# Nanobody variants against the purine-binding chemotaxis protein from Methanomethylovorans

Target sequence: MNALMQKNQNTQHADSDLLQLVIFQLGDEEFGVDIMAVQEIIKMPAITAIPQVPEYVTGVINLRGRIIVVIDLGKKFNILSSEKNEEYKVIVVELGDQVIGMMVDSVSEVLRIPGTSVDPAPDIIASAVSSNYIQGVGKLDDRLLILLDLRNVLSEHETKELYQYV

Starting nanobody, numbered sequentially along the chain: EVQLVESGGGLVQPGGSLTLSCAASGSTFRGGYVAWYRQAPGKKRELVAGILGTDITDYADSVKGRFTISRDNAKNSVYLQMNSLRAEDTAVYYCAVYRFTGSPETHWGQGTLVTVSS

Co-folded model of the target and the binder:
Amino acid sequence: MNALMQKNQNTQHADSDLLQLVIFQLGDEEFGVDIMAVQEIIKMPAITAIPQVPEYVTGVINLRGRIIVVIDLGKKFNILSSEKNEEYKVIVVELGDQVIGMMVDSVSEVLRIPGTSVDPAPDIIASAVSSNYIQGVGKLDDRLLILLDLRNVLSEHETKELYQYV
Amino acid sequence: EVQLVESGGGLVQPGGSLTLSCAASGSTFRGGYVAWYRQAPGKKRELVAGILGTDITDYADSVKGRFTISRDNAKNSVYLQMNSLRAEDTAVYYCAVYRFTGSPETHWGQGTLVTVSS
């Protein structure tokens, strides 16, 4: 165990049993992601389209002088969107040395749940979809959400290929 | 090299109000998650309120309806309006920022003391 991990354990001891999740929607489905994975949330800006990219690539934006590729997360997961463009948000995530924007239909809340409220993904879900980006299933009072690791949605190779179009 | 400076703490009577502010230097808050925590003597540091983007807020149950978090990106500042203060709100209040580009660790300010006493 390196000194940095020991220092982080000591700093986070009182909060280690709660997860803080950003809750977002794709179509009619709710998803959660660890807030520590989220660099920032921005309102959907004007998109500059890129020709000859995969369908899930929306285009690029200029974020404070940096060109950021934006992907449509619903299209990446093959989920039909029911939302209008006015509610879209971009979740900015750091993937290795690159930054990717992930467009979602809406972002509704930040929620704190015990880690013990997260179940492993059921075998049906794990066998039907790649388990690389599903961390588990969170139970809420009247709803169920799929917990994602956004860092696994795109491989480092895929990310570098997208930035070749820029 | 982010530095966070809290201000606005002080002594206040029960039922009174205070506004805390958190100013950042060396970087900007942007649309990231910024939170207020508090720590009373002998107790664990606890979340009070947080804000993600411009309008996605989170409150501890003990402060809902009494405290309001807000963000002013033009002033690179986050505020905590505290109303209907109670003795139980006495604590050192800390501003925290969870992530910056290239640094996935929480950054804390020095804290500002709020004392609620009759």

All structures and binding changes described here are computed predictions, not experimental observations.

## CDR3 and CDR1

T101I+T106D, in the binder's CDR3, is a poorer predicted binder than the starting design. Thr101 originally only grazes target Glu94, as Thr106 does target Met36, and the variant cannot be placed reliably on the target. Such light contacts do not explain the loss. The start remains the incumbent, the best design so far.

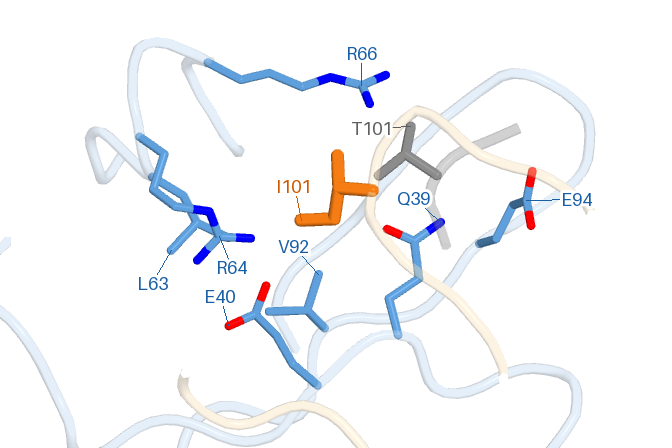
T101I near target Gln39, Glu40 and Glu94, with the old side chain gray, the new one orange and target residues blue. Here and below, any dashes link polar atoms that lie close in one sampled model; the text follows the consensus of the predictions, so the two can differ.

R30L+Y33F, in CDR1, is predicted to be very harmful. In the incumbent, Arg30 lies against the like-charged target Arg64, while Tyr33 hydrogen-bonds to target Gln20 and rests on Ile35 and Val110. The variant has no dependable pose. Losing the tyrosine hydroxyl may outweigh any relief of charge repulsion, though this pair cannot separate the two effects.

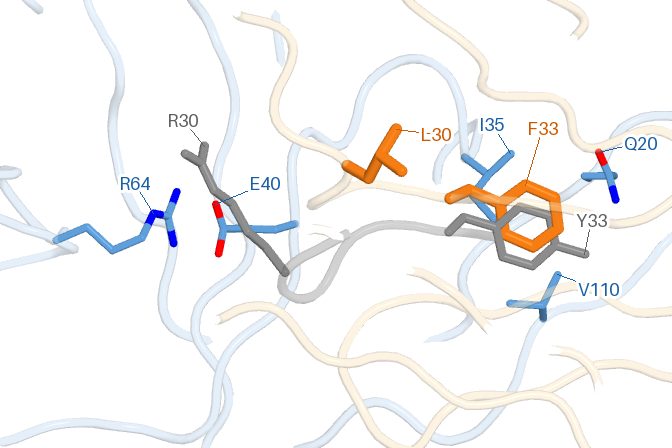
R30L+Y33F with target Gln20, Ile35, Arg64 and Val110.

## CDR2 and CDR3

With L52W+R99W, predicted affinity decreases sharply. Binder Leu52 in CDR2 sits on a hydrophobic patch formed by target Val22, Ile41 and Val110. Binder Arg99 in CDR3 forms a salt bridge with target Glu94 and a hydrogen bond to the Met36 backbone. No clear binding mode emerges for the variant. Tryptophan may crowd the patch at 52, and it cannot supply the charge at 99.

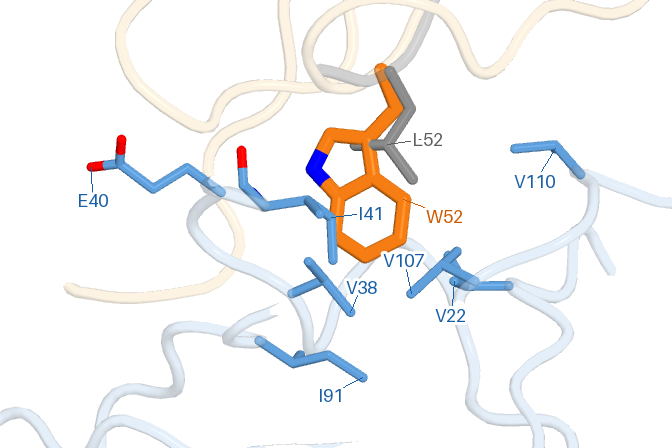
L52W laid onto the incumbent's pose, among target Val22, Ile41 and Val110.

I56Y+P104I is strongly disfavored by the calculation. The incumbent's Ile56 lies along a target strand at Val107 and Glu109, and its Pro104 just reaches target Met36. The new side chains cannot be located with confidence. A ring may fit the strand poorly, or CDR3 may need the rigidity of proline.

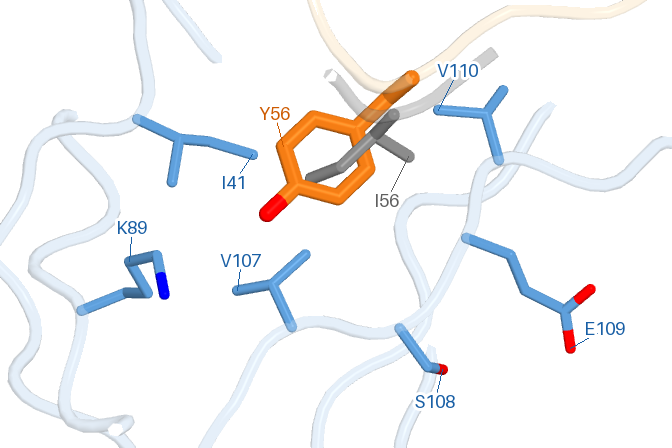
I56Y beside target Val107, Ser108, Glu109 and Val110.

T54D is predicted to be harmless, with no real gain either. Binder Thr54 in CDR2 has no lasting contact with the target, whereas Asp54 forms a salt bridge with target Lys43. The attraction may only repay the cost of drawing the charges away from water. The edit is not carried forward.

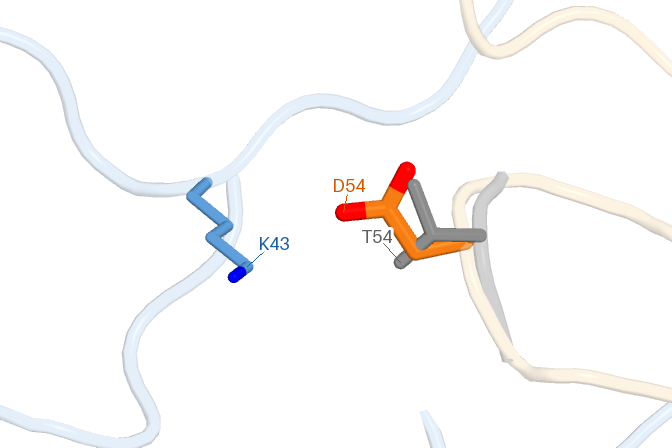
T54D with target Lys43.

## Around target Ile41, Gln20 and Met36

The predicted effect of G31R+T101N is strongly negative. Binder Gly31 makes a backbone-to-backbone hydrogen bond with target Ile41, while binder Thr101 only skims target Glu94. The modelled complex becomes unreliable. Arginine may resist a backbone shape that glycine adopts easily, although the edit at 101 could also contribute.

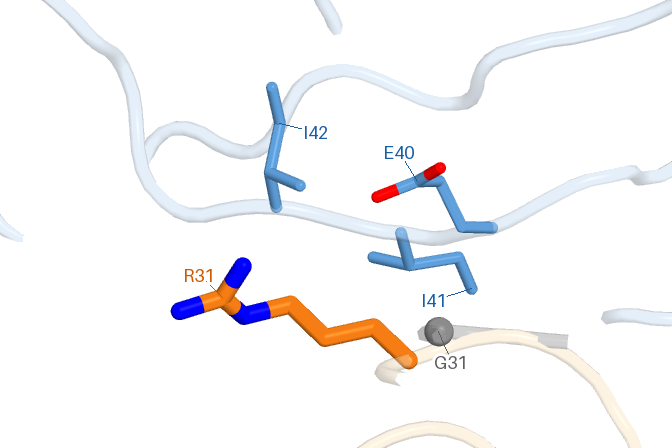
G31R beside target Glu40, Ile41 and Ile42.

Y98H, in CDR3, is predicted to be helpful, and this variant becomes the incumbent. Binder Tyr98 hydrogen-bonds to target Gln20 and lies against Gln20, Ile35 and Met36. The smaller His98 keeps only the Met36 contact, so the contacts do not explain the improvement.

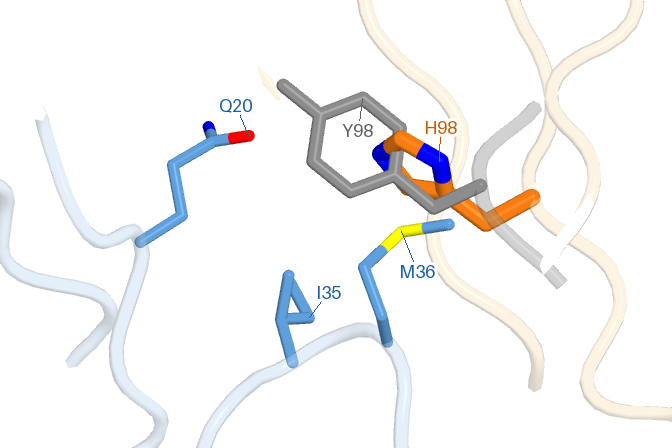
Y98H with target Gln20, Ile35 and Met36.

## CDR2 and the CDR3 proline

L52I+D58W is a far poorer predicted binder than the incumbent. Before the edits, binder Leu52 covers the hydrophobic patch, and binder Asp58 touches target Val110 and forms a salt bridge with Arg112. The variant finds no convincing placement. Tryptophan gives up that charge pairing, and isoleucine, which branches nearer the backbone, may fit less well than leucine. Either could be responsible.

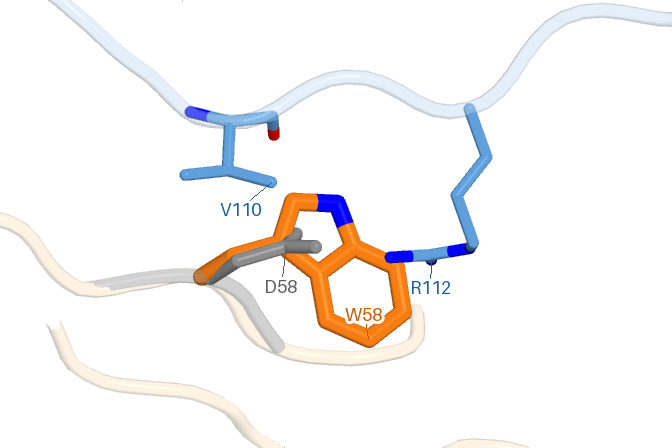
D58W laid onto the incumbent's pose, with target Val110 and Arg112.

T54Y+P104F brings a large decrease in predicted affinity. In the incumbent, Thr54 has no regular partner, and Pro104 now rests against target Met36. Where the new rings would sit is uncertain. Both variants that replace Pro104 fare badly, which suggests that it shapes the loop, but neither changes it alone.

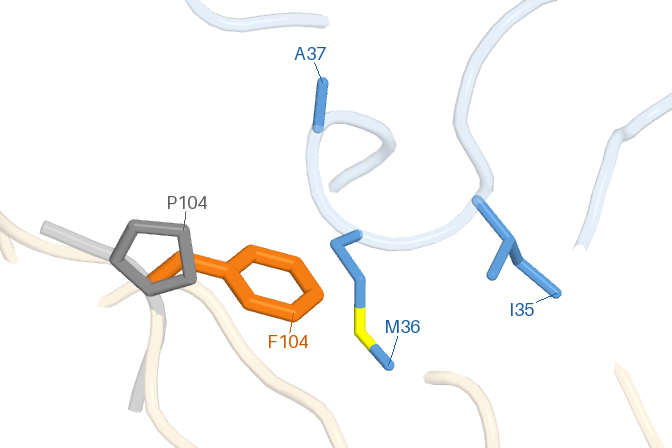
P104F near target Ile35, Met36 and Ala37.

## CDR1 and the surroundings of target Gln20

R30S+G31N is favored by the calculation, and both edits enter the incumbent. Binder Arg30 presses against target Arg64, positive charge beside positive charge, whereas Ser30 only brushes Glu40 and Arg64. Binder Asn31 preserves the backbone hydrogen bond to target Ile41. Elsewhere, binder His98 gains contact with target Ile35, and binder Phe100 loses contact with target Arg151. Relief of repulsion is a plausible reason for the gain, but neither edit is tested separately.

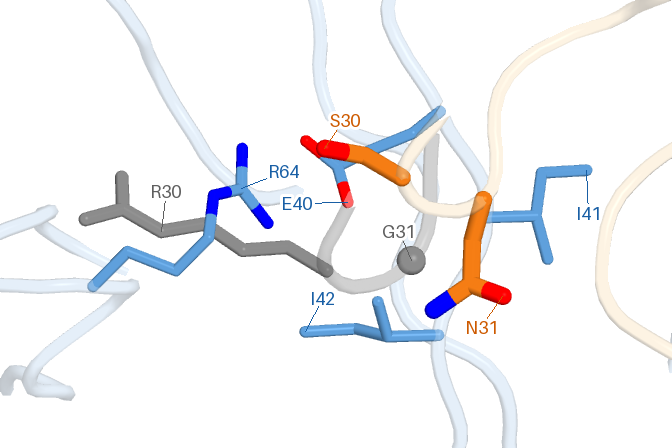
R30S+G31N with target Glu40, Ile41, Ile42 and Arg64.

Y33T+G102A is predicted to be very harmful. Binder Tyr33 spans target Gln20, Ile35 and Val110, while binder Gly102 makes glancing contact with target Glu94. No trustworthy pose results from the edits. Threonine is probably too short to replace the ring and its distant hydroxyl, and alanine may also restrict CDR3.

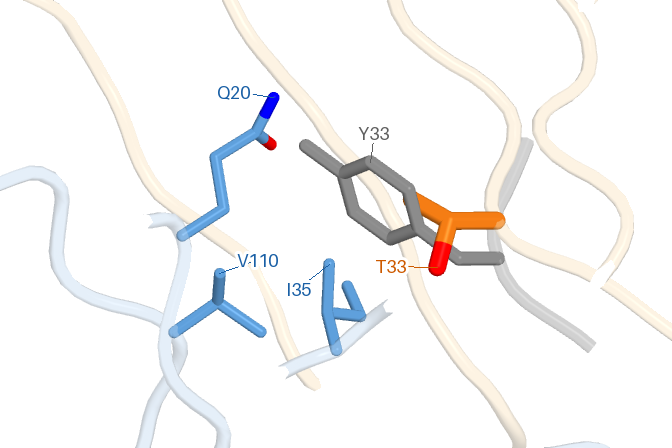
Y33T with target Gln20, Ile35 and Val110.

For Y33F alone, the predicted effect is strongly negative. Binder Phe33 contacts target Gln20 and Ile35 but loses the hydrogen bond to Gln20 and the contact with Val110. The nanobody also shifts: its Asp58 takes up a hydrogen bond to Gln20, its framework Tyr37 loses one, and its His98 leaves Ile35. Since only a hydroxyl is removed, that group appears to help hold the binder in register.

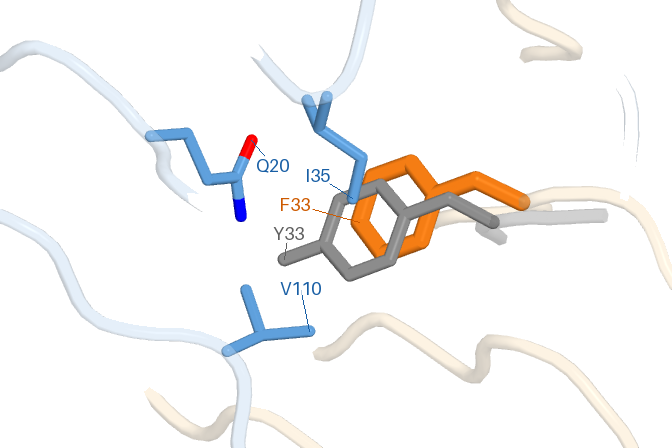
Y33F with target Gln20, Ile35 and Val110.

With H98Y+S103G, predicted affinity increases, giving a new incumbent. The restored Tyr98 keeps histidine's contacts with target Ile35 and Met36, and again touches and hydrogen-bonds to Gln20. Binder Gly103 just reaches target Glu94, where Ser103 has no stable contact. The pose shifts, and binder Tyr37 loses its bond to Gln20. Because histidine is favored over tyrosine in the earlier background, tyrosine cannot simply take the credit. The gain may come from Gly103, or the preference at 98 may depend on the surrounding loops.

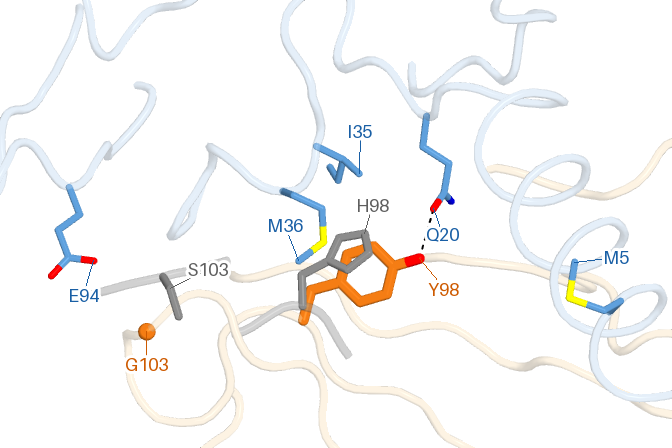
H98Y+S103G with target Gln20, Ile35, Met36 and Glu94.

## The backbone and side chain of target Ile41

N31T is strongly disfavored by the calculation. Binder Asn31 bonds to target Ile41 through its backbone, and with threonine there the complex is no longer well defined. Glycine and asparagine both support this bond, and both readily adopt backbone angles that are difficult for beta-branched threonine. Loop geometry is therefore a likely cause, and would also fit the result for the Arg31 variant.

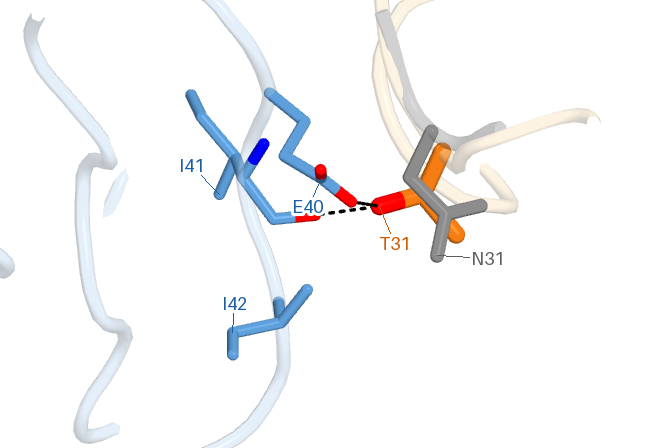
N31T beside target Glu40, Ile41 and Ile42.

L52Q makes a far poorer predicted binder. Binder Leu52 nestles among target Val22, Ile41 and Val110, and the glutamine variant has no reliable placement. Burying a polar amide among these nonpolar side chains is probably costly. The tryptophan and isoleucine variants suggest that shape matters too, though each carries a second edit.

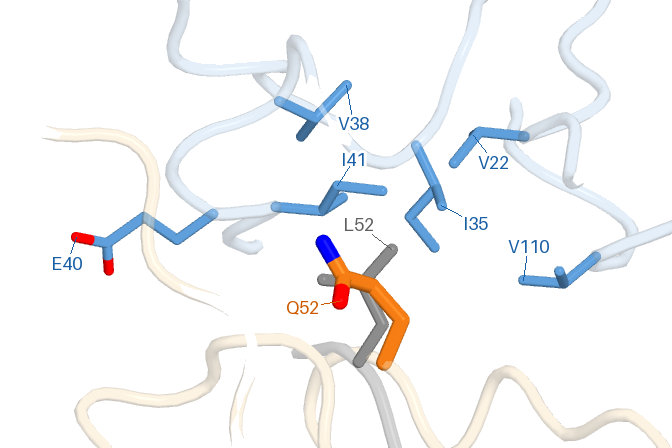
L52Q among target Val22, Ile41 and Val110.

## The whole interface

The best design overall is R30S+G31N+S103G relative to the start, with position 98 back at tyrosine. It is a far better predicted binder than the starting nanobody, and its interface is modelled with confidence.

Final sequence: EVQLVESGGGLVQPGGSLTLSCAASGSTFSNGYVAWYRQAPGKKRELVAGILGTDITDYADSVKGRFTISRDNAKNSVYLQMNSLRAEDTAVYYCAVYRFTGGPETHWGQGTLVTVSS

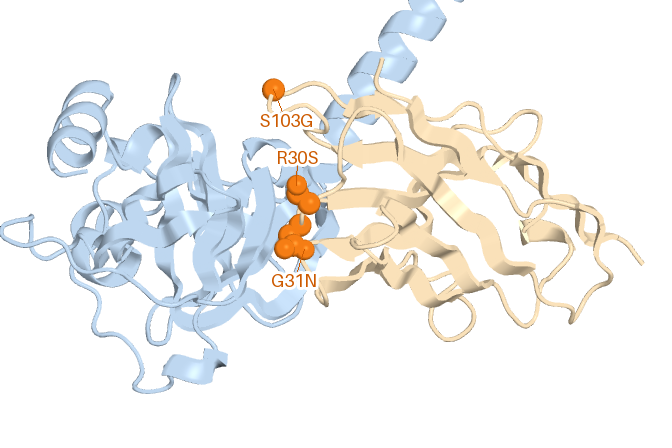
The whole final complex, with the target pale blue, the binder pale orange and the side chains that differ from the start as orange spheres.

The predictions favor a binder that covers the target's hydrophobic residues and meets the polar groups around them. The clearest evidence comes from single edits. Binder position 33 needs tyrosine, with its ring on target Ile35 and Val110 and its hydroxyl at Gln20. Position 52 suits leucine, against target Val22, Ile41 and Val110. Position 31 suits asparagine or glycine, which allow the backbone bond to target Ile41.

Around these, the modelled interface relies on binder Ile56 along target Val107 and Glu109, an acidic Asp58 opposite target Arg112, and a basic Arg99 opposite target Glu94, although these positions are only varied in paired edits. Binder Leu47 and the backbone of Tyr59 also engage Arg112. Position 98 places a ring on target Met36, with histidine or tyrosine serving in different backgrounds. Small, uncharged residues at 30 and 103 accompany predicted gains.

The predictions argue against threonine at 31, glutamine at 52 and loss of the hydroxyl at 33. Less directly, they argue against bulky aromatic replacements in CDR2, replacing Pro104, and a positive charge beside target Arg64. An added salt bridge at the rim, as from position 54, need not raise predicted affinity.